# Nanobody changes against Legionellales lumazine synthase

A tyrosine on a β-strand, with a helix alongside, marked the modelled binding site on 6,7-dimethyl-8-ribityllumazine synthase from Legionellales, an enzyme of riboflavin biosynthesis. All structures and binding outcomes here were computational estimates, and none was measured.

Target sequence: MSNQNSVLVISSAYYATLAKKHLQQCEQFLQHSGLTYDIEHVKAGAYELPAVLLQFEKHRPYRGYLLLGLVLEGSTDHYQFIWQHLKECFIQFTLQGKFFGNAIVTASTHALLTERVEQGHRAKEAVEALNYLLNLNAKIKL

Starting nanobody (VHH): DVQLQASGGGSVQAGGSLRLSCVASQNISKFPQLGWYRQVPGSQRERVALIQGDKIYYAGSVEGRFTISRDNAKNSIYLQMNNLKPEDSAVYYCRAQSSSQYWGQGTQVTVSS

The predicted pose of the binder on its target:
């Protein structure tokens, strides 16, 4: 039996207090869009989000996914490595016909990361894009 | 850290009614999602009714027969189940969710023909 809620929110752990704020904003936008959802709390960072999505796709698929992460851009190759991994996964998900929203917020400093989360622009855009894709799919099948 | 206590289950003949109650240990007005789920042995837990924000959603099989409600003053969530059918037999669980999710212990509903 497939899931009855439309969206799985996959929320990574890093920057816990800020992650909670980000999640609350995503929930508000999901509710406003009429999207029902479940939450999977990942005890890891943004790098692991695609793997969690694939576990659910294999065992208990949702109609769509919302990927929440907070990533400091930093001054190291580690940021570039994480983001390149995510981009490749997102390309593959798109080509496989998976519906997801990218609610990963990045910033060069913690202060800027906090500001971007509090503004809520990434959360809003990710949810609206996901909602559009899900509604488009439903419309085409009519 | 919320405790949910479900009650109101029991045995009833088809066509009958039951009212499930779920009392929370804390204020439920803060939770963006409050709901009732049910599970038959060997199956995944399925959504029966959900309050999400100011909207209510029902499983198609119970729409028109079941009504979810809340009483914030009593920290309680209810499920009124009318015109019960044998297919409604299950363990019913209440759920409250925000950044964390909390489940009641379940209450058995058995509908005999």
């Amino acid at each position: 039996m497939s899931n009855q809620n439309s969206v799985l929110v996959i929320s990574s752990a890093y920057y816990a207090t800020l992650a909670k704020k980000h999640l609350q904003q995503c929930e508000q936008f999901l509710q406003h869009s009429g999207l029902t959802y479940d939450i999977e709390h990942v005890k890891a960072g943004a790098y692991e989000l695609p793997a969690v999505l694939l576990q659910f796709e294999k065992h208990r698929p949702y109609r769509g996914y919302l990927l929440l992460g907070l990533v400091l851009e930093g001054s190291t190759d580690h940021y570039q490595f994480i983001w390149q991994h995510l981009k490749e996964c997102f390309i593959q998900f798109t080509l496989q016909g998976k519906f997801f929203g990218n609610a990963i917020v990045t910033a060069s400093t913690h202060a800027l990361l906090t500001e971007r989360v509090e503004q809520g622009h990434r959360a809003k855009e990710a949810v609206e894009a996901l909602n559009y894709l899900l509604n488009l799919n439903a419309k085409i099948k009519l | 850290d919320v405790q949910l206590q479900a009650s109101g289950g029991g045995s009833v003949q088809a066509g009958g009614s039951l009212r499930l109650s779920c009392v929370a240990s804390q204020n439920i007005s803060k939770f963006p999602q409050l709901g009732w789920y049910r599970q038959v042995p060997g199956s995944q837990r399925e959504r029966v009714a959900l309050i999400q924000g100011d909207k209510i959603y029902y499983a198609g099989s119970v729409e028109g027969r079941f009504t979810i409600s809340r009483d914030n003053a009593k920290n309680s969530i209810y499920l009124q189940m009318n015109n019960l059918k044998p297919e409604d037999s299950a363990v019913y669980y209440c759920r409250a969710q925000s950044s964390s999710q909390y489940w009641g212990q379940g209450t058995q509903v058995t509908v005999s023909s």

Numbering runs sequentially along each chain, not by an antibody scheme. The tyrosine, target Y37, met binder Q33 in CDR1 and Q52 in CDR2. Binder L50 and Y57 lay against target T36, CDR3 followed the strand past target D38, I39 and H41, and the framework reached target Q4, N5 and R60. Each mutant was made from and compared with the current lead, initially this design.

## Q52N/S99K

With Q52N/S99K, the modelled complex seemed far more loosely bound. Binder Q52 had rested against target Q31, T36 and Y37 and hydrogen-bonded to the L35 backbone, while binder S99 in CDR3 touched target K20. The mutant could not be placed reliably. Asparagine may have been too short, or lysine repelled by K20, but the effects were not separated.

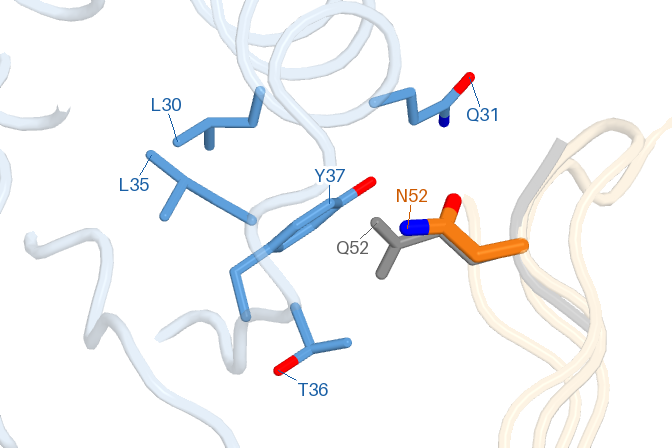
Q52N laid onto the earlier pose, with the old side chain gray, the new one orange and target L30, Q31, L35, T36 and Y37 blue. Dashes in these pictures mark polar contacts in a single prediction; a bond that most other predictions lack is treated as absent in the text.

## S99T

In our computational screen, S99T was predicted to leave binding about unchanged. Threonine kept the main-chain hydrogen bond to target H41 but lost the contact with K20, and binder Q44 lost its hydrogen bond to target R60. Neither loss appeared costly, and the starting design remained the current lead.

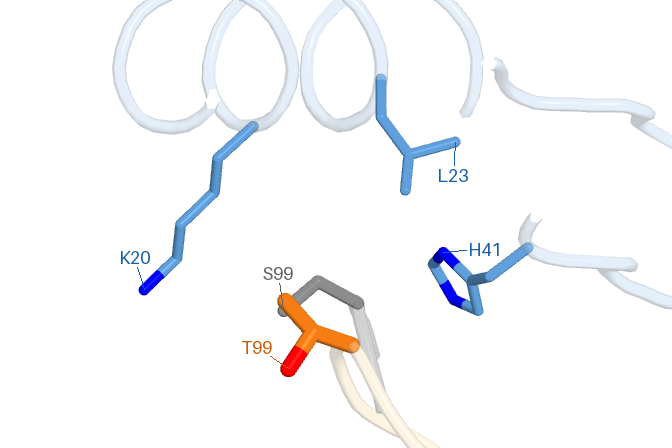
S99T beside target K20, L23 and H41.

## S99D

S99D left the nanobody a roughly equal binder in the prediction. Aspartate kept serine's contacts and added a salt bridge to target K20, while binder Y57 gained a hydrogen bond to the target G34 backbone. The charge pair may only have repaid the cost of shedding water. The change was not kept.

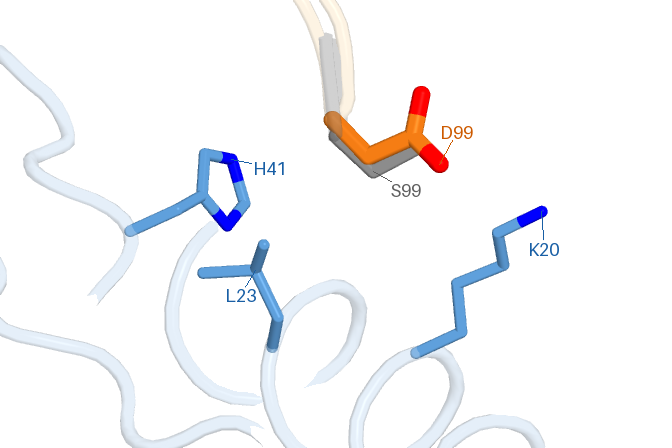
S99D beside target K20, L23 and H41.

## Q33I/Q52H

Binding was computed for Q33I/Q52H, which hurt it greatly. Both binder glutamines had hydrogen-bonded to the target backbone, Q33 at Y37 and Q52 at L35, and no dependable pose emerged without them. An isoleucine side chain cannot form such a bond and histidine has a different reach, so either change could have been responsible.

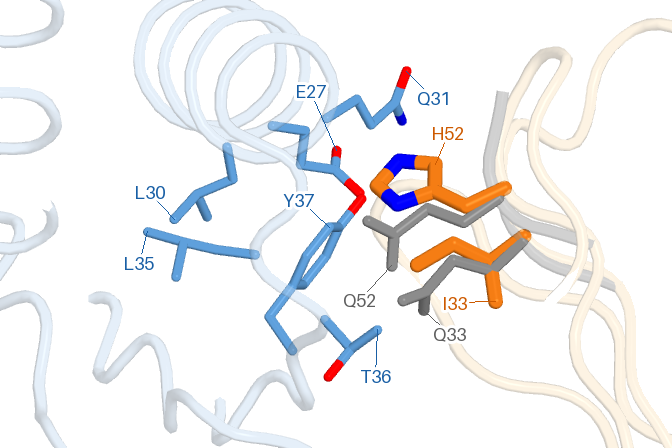
Q33I/Q52H laid onto the earlier pose, with target E27, L30, Q31, L35, T36 and Y37.

## Q97M

The predicted outcome of Q97M for engagement of the target was a large improvement. Glutamine at this CDR3 position had leaned on target I39, whereas methionine lay against both I39 and Y37. A flexible, nonpolar side chain probably suited this aliphatic and aromatic patch better than an amide did. The mutant became the current lead.

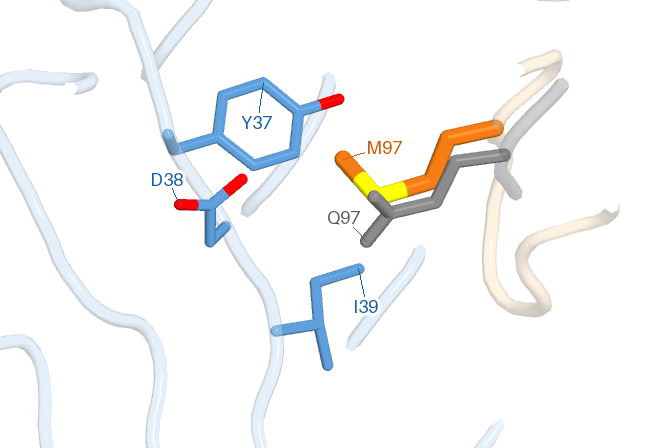
Q97M with target Y37, D38 and I39.

## S98K/S100E

With S98K/S100E, the modelled complex seemed more tightly bound. In CDR3, binder S98 had grazed target E27 and I39, and lysine only brushed E27. Binder S100 had lacked a steady partner, but glutamate reached target H41. That contact or a positive charge near E27 may have helped, though neither change was tested alone. Both joined Q97M in the current lead.

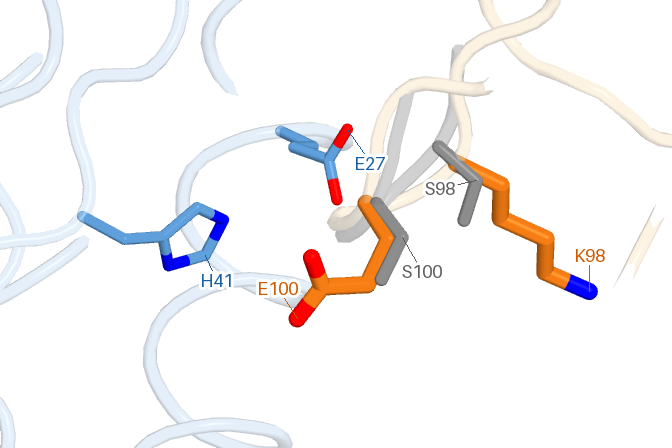
S98K/S100E with target E27 and H41.

## S99T between K98 and E100

Our screen predicted that S99T would leave binding much the same. Binder S99 now touched target L23, made main-chain hydrogen bonds to E27 and H41, and also bonded to E27 through its hydroxyl. Threonine lost only the hydroxyl bond, which suggested that this bond contributed little. Serine stayed.

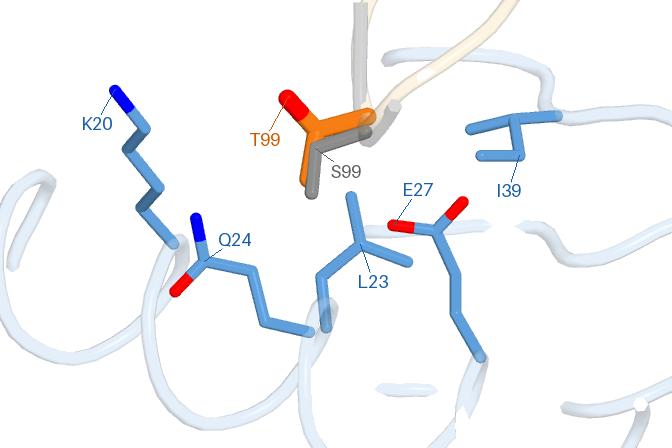
S99T among target K20, L23, Q24, E27 and I39.

## Y57T/R95N

Y57T/R95N left the nanobody a far weaker predicted binder. Binder Y57 in CDR2 had covered target T36, and R95 in CDR3 had formed a salt bridge with target D38. No trustworthy pose was found for the mutant. Short, neutral asparagine could not have kept the bridge, although losing the aromatic ring may also have mattered.

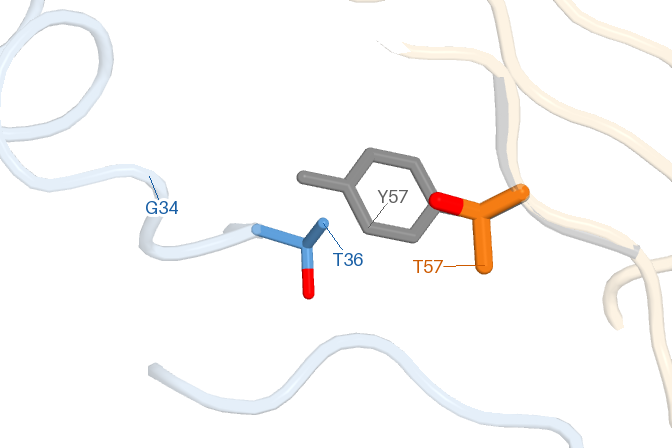
Y57T laid onto the earlier pose, with target G34 and T36.

## P32L/R95L

Binding was modelled for P32L/R95L, which hurt it severely. Binder P32 in CDR1 had touched target Q31, and R95 had paired with target D38, but neither leucine found a lasting contact. The pose shifted, parting binder Q33 from its packing against target Y37 and binder E46 from target N3. The missing salt bridge was a plausible cause, as was extra bulk at position 32.

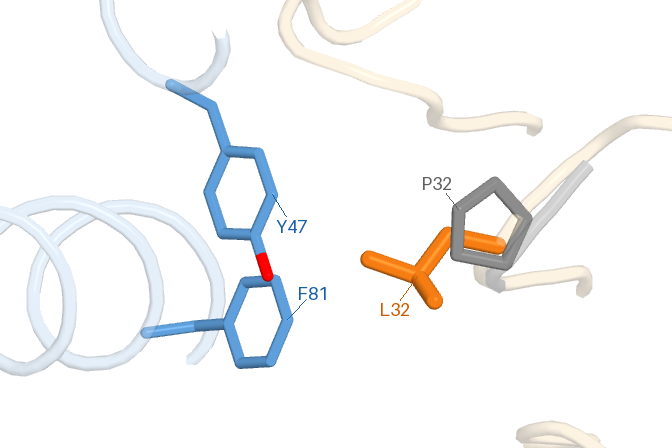
P32L with the old binder laid onto the new pose, showing target Y47 and F81.

## R95N/S99L

For engagement of the target, the computed outcome of R95N/S99L was a large loss. The changes removed the charge facing target D38 and the hydroxyl facing target E27, and the binder's placement became uncertain. Every mutant lacking R95 had fared badly, which implicated the salt bridge, but each also carried another change.

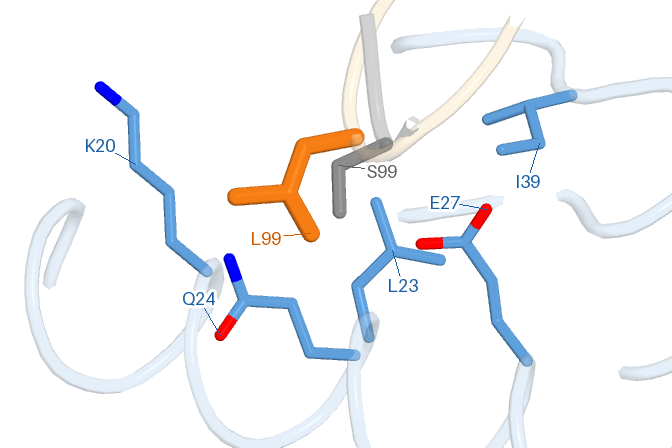
S99L laid onto the earlier pose, with target K20, L23, Q24, E27 and I39.

## K30S/S99T

With K30S/S99T, the predicted complex seemed about as tightly bound. Binder position 30 in CDR1 made no persistent contact as either residue. Threonine this time kept all of serine's contacts, including the hydroxyl bond to target E27, and binder E100 gained a hydrogen bond to target H41. That bond brought no evident benefit, and neither change was kept.

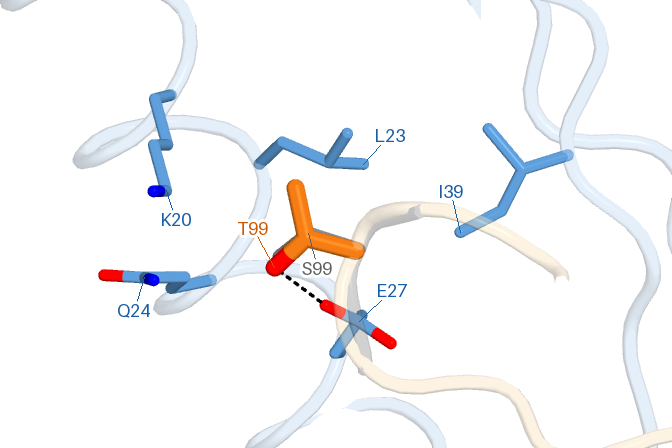
S99T with target K20, L23, Q24, E27 and I39.

## Q52G

In the screen, Q52G was predicted to weaken binding. Glycine gave up the contacts with target Q31, T36 and Y37 and the hydrogen bond to the L35 backbone. Binder P32 also came away from target Q31. This single change suggested that the glutamine both held the target and supported the neighbouring CDR1 contact.

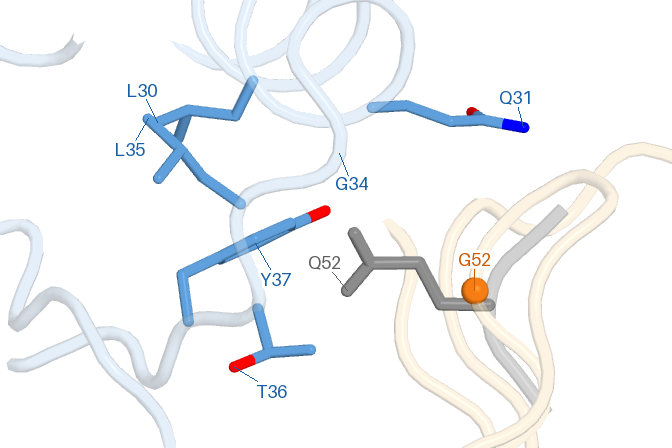
Q52G with target L30, Q31, G34, L35, T36 and Y37.

## P32A

P32A left the nanobody a stronger binder in the model. Proline had pressed against target Q31, whereas alanine only skimmed E27, Q31 and Y37. The contacts did not explain the gain, although removing the proline ring may have let CDR1 settle more comfortably. P32A was carried into the current lead.

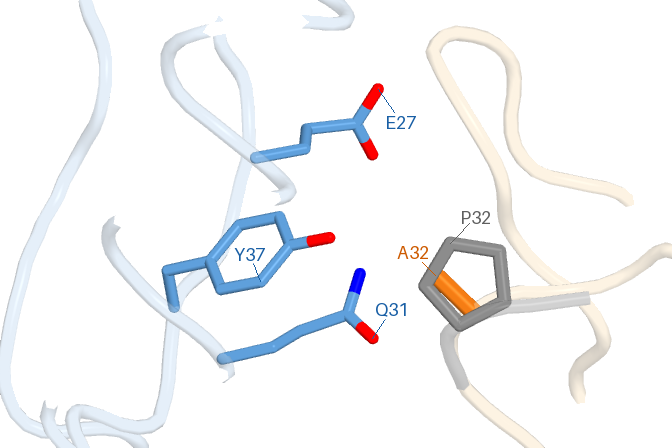
P32A with target E27, Q31 and Y37.

## M97W

Binding was estimated for M97W, which was predicted to hurt it badly. Methionine had fitted against target Y37 and I39, but tryptophan gave no reliable pose. Its rigid rings were probably too large for a space that accepted glutamine and favored methionine, so hydrophobicity alone seemed insufficient.

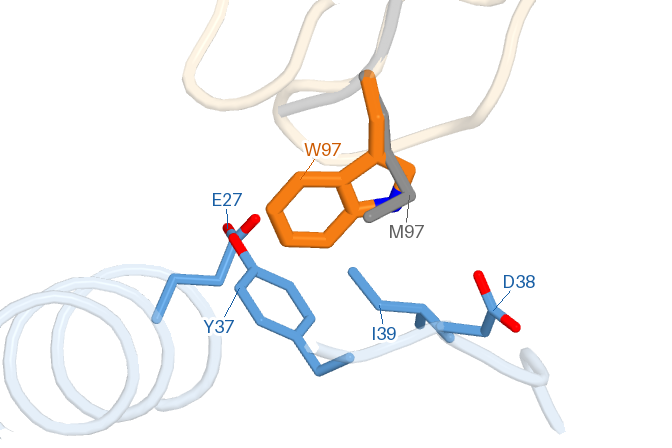
M97W laid onto the earlier pose, with target E27, Y37, D38 and I39.

## A32N

The expected outcome of A32N for target engagement was essentially no change. Asparagine replaced alanine's glancing contacts with hydrogen bonds to target E27 and Y37. These may simply have substituted for bonds to water. The current lead kept alanine.

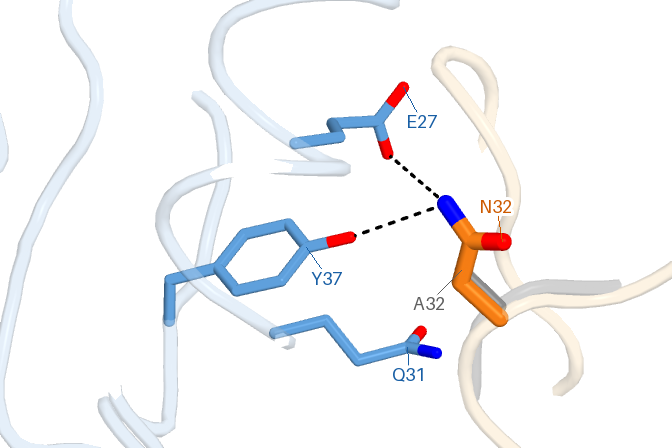
A32N with target E27, Q31 and Y37.

## Y57R

With Y57R, the computed complex seemed about as tightly bound as before. Arginine lay against target T36, as tyrosine had, and added a hydrogen bond to the G34 backbone. Its long side chain apparently stood in for the ring without improving on it, and tyrosine was retained.

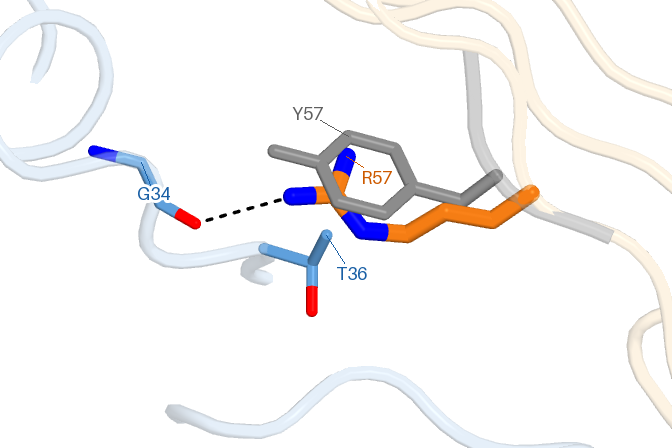
Y57R with target G34 and T36.

## Q52L/S99Y

Our screen predicted that Q52L/S99Y would weaken binding sharply. The mutant could not be positioned with confidence. Leucine lacked the amide that had bonded to the target L35 backbone, and tyrosine may have crowded target L23 and E27 where serine had fitted. Their separate contributions remained unknown.

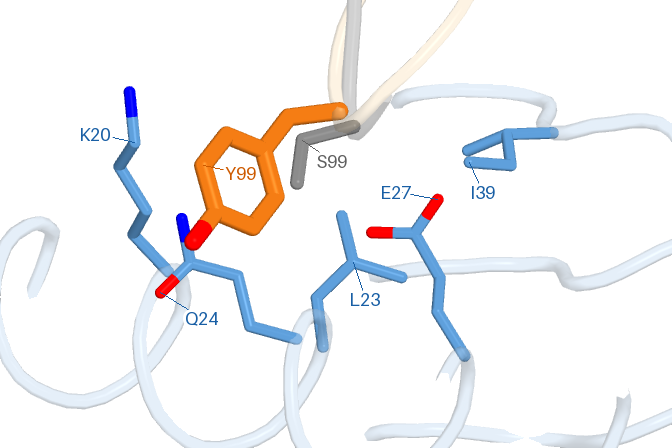
S99Y laid onto the earlier pose, with target K20, L23, Q24, E27 and I39.

## Q52W

Q52W left the nanobody a much weaker binder by prediction. Glutamine had nestled against target Q31, T36 and Y37 while bonding to L35, and tryptophan yielded no credible pose. Together with the glycine result, this suggested that the position needed both a particular size and a well-placed polar tip.

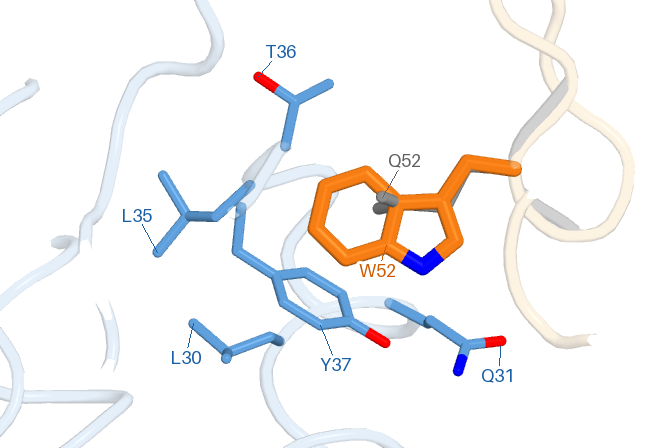
Q52W laid onto the earlier pose, with target L30, Q31, L35, T36 and Y37.

## P32A/Q97M/S98K/S100E

The best design overall carried P32A/Q97M/S98K/S100E. It was predicted to bind far better than the starting nanobody, and its interface was modelled with confidence.

Final sequence: DVQLQASGGGSVQAGGSLRLSCVASQNISKFAQLGWYRQVPGSQRERVALIQGDKIYYAGSVEGRFTISRDNAKNSIYLQMNNLKPEDSAVYYCRAMKSEQYWGQGTQVTVSS

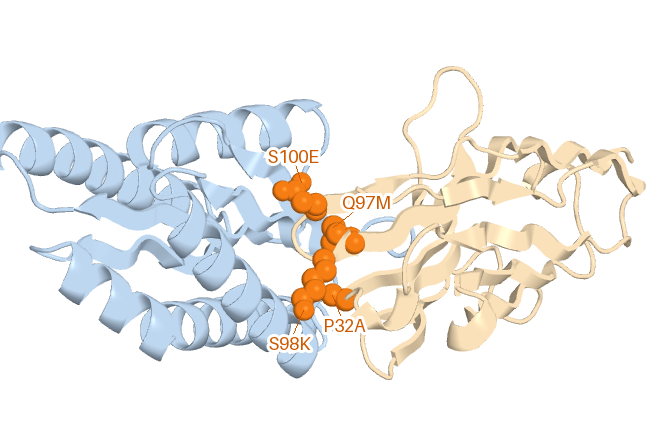
The whole final complex, with the target pale blue, the binder pale orange and the side chains of P32A/Q97M/S98K/S100E as orange spheres.

The predictions favored a binder that followed the target from L35 to H41. The clearest gain came from a flexible, nonpolar methionine at binder position 97, against target Y37 and I39. Glutamine was preferred at binder position 52, where it reached the target backbone. Binder R95, opposite target D38, and Q33, at the target Y37 backbone, also looked worth keeping, though both were changed only in pairs. Binder framework residues, including 44 to 47, added polar contacts with the target's N-terminus, H59 and R60, but were never varied.

Around that core, the models favored alanine or asparagine over proline at binder position 32, and K98 together with E100. They accepted serine, threonine or aspartate at 99, and tyrosine or arginine at 57. They argued against tryptophan at 52 or 97, glycine at 52 and, less directly, losing the charge at 95. Large residues at 99 appeared only in double mutants that fared poorly, so they remained suspect. Extra hydrogen bonds or a salt bridge at the rim were not enough to improve predicted binding.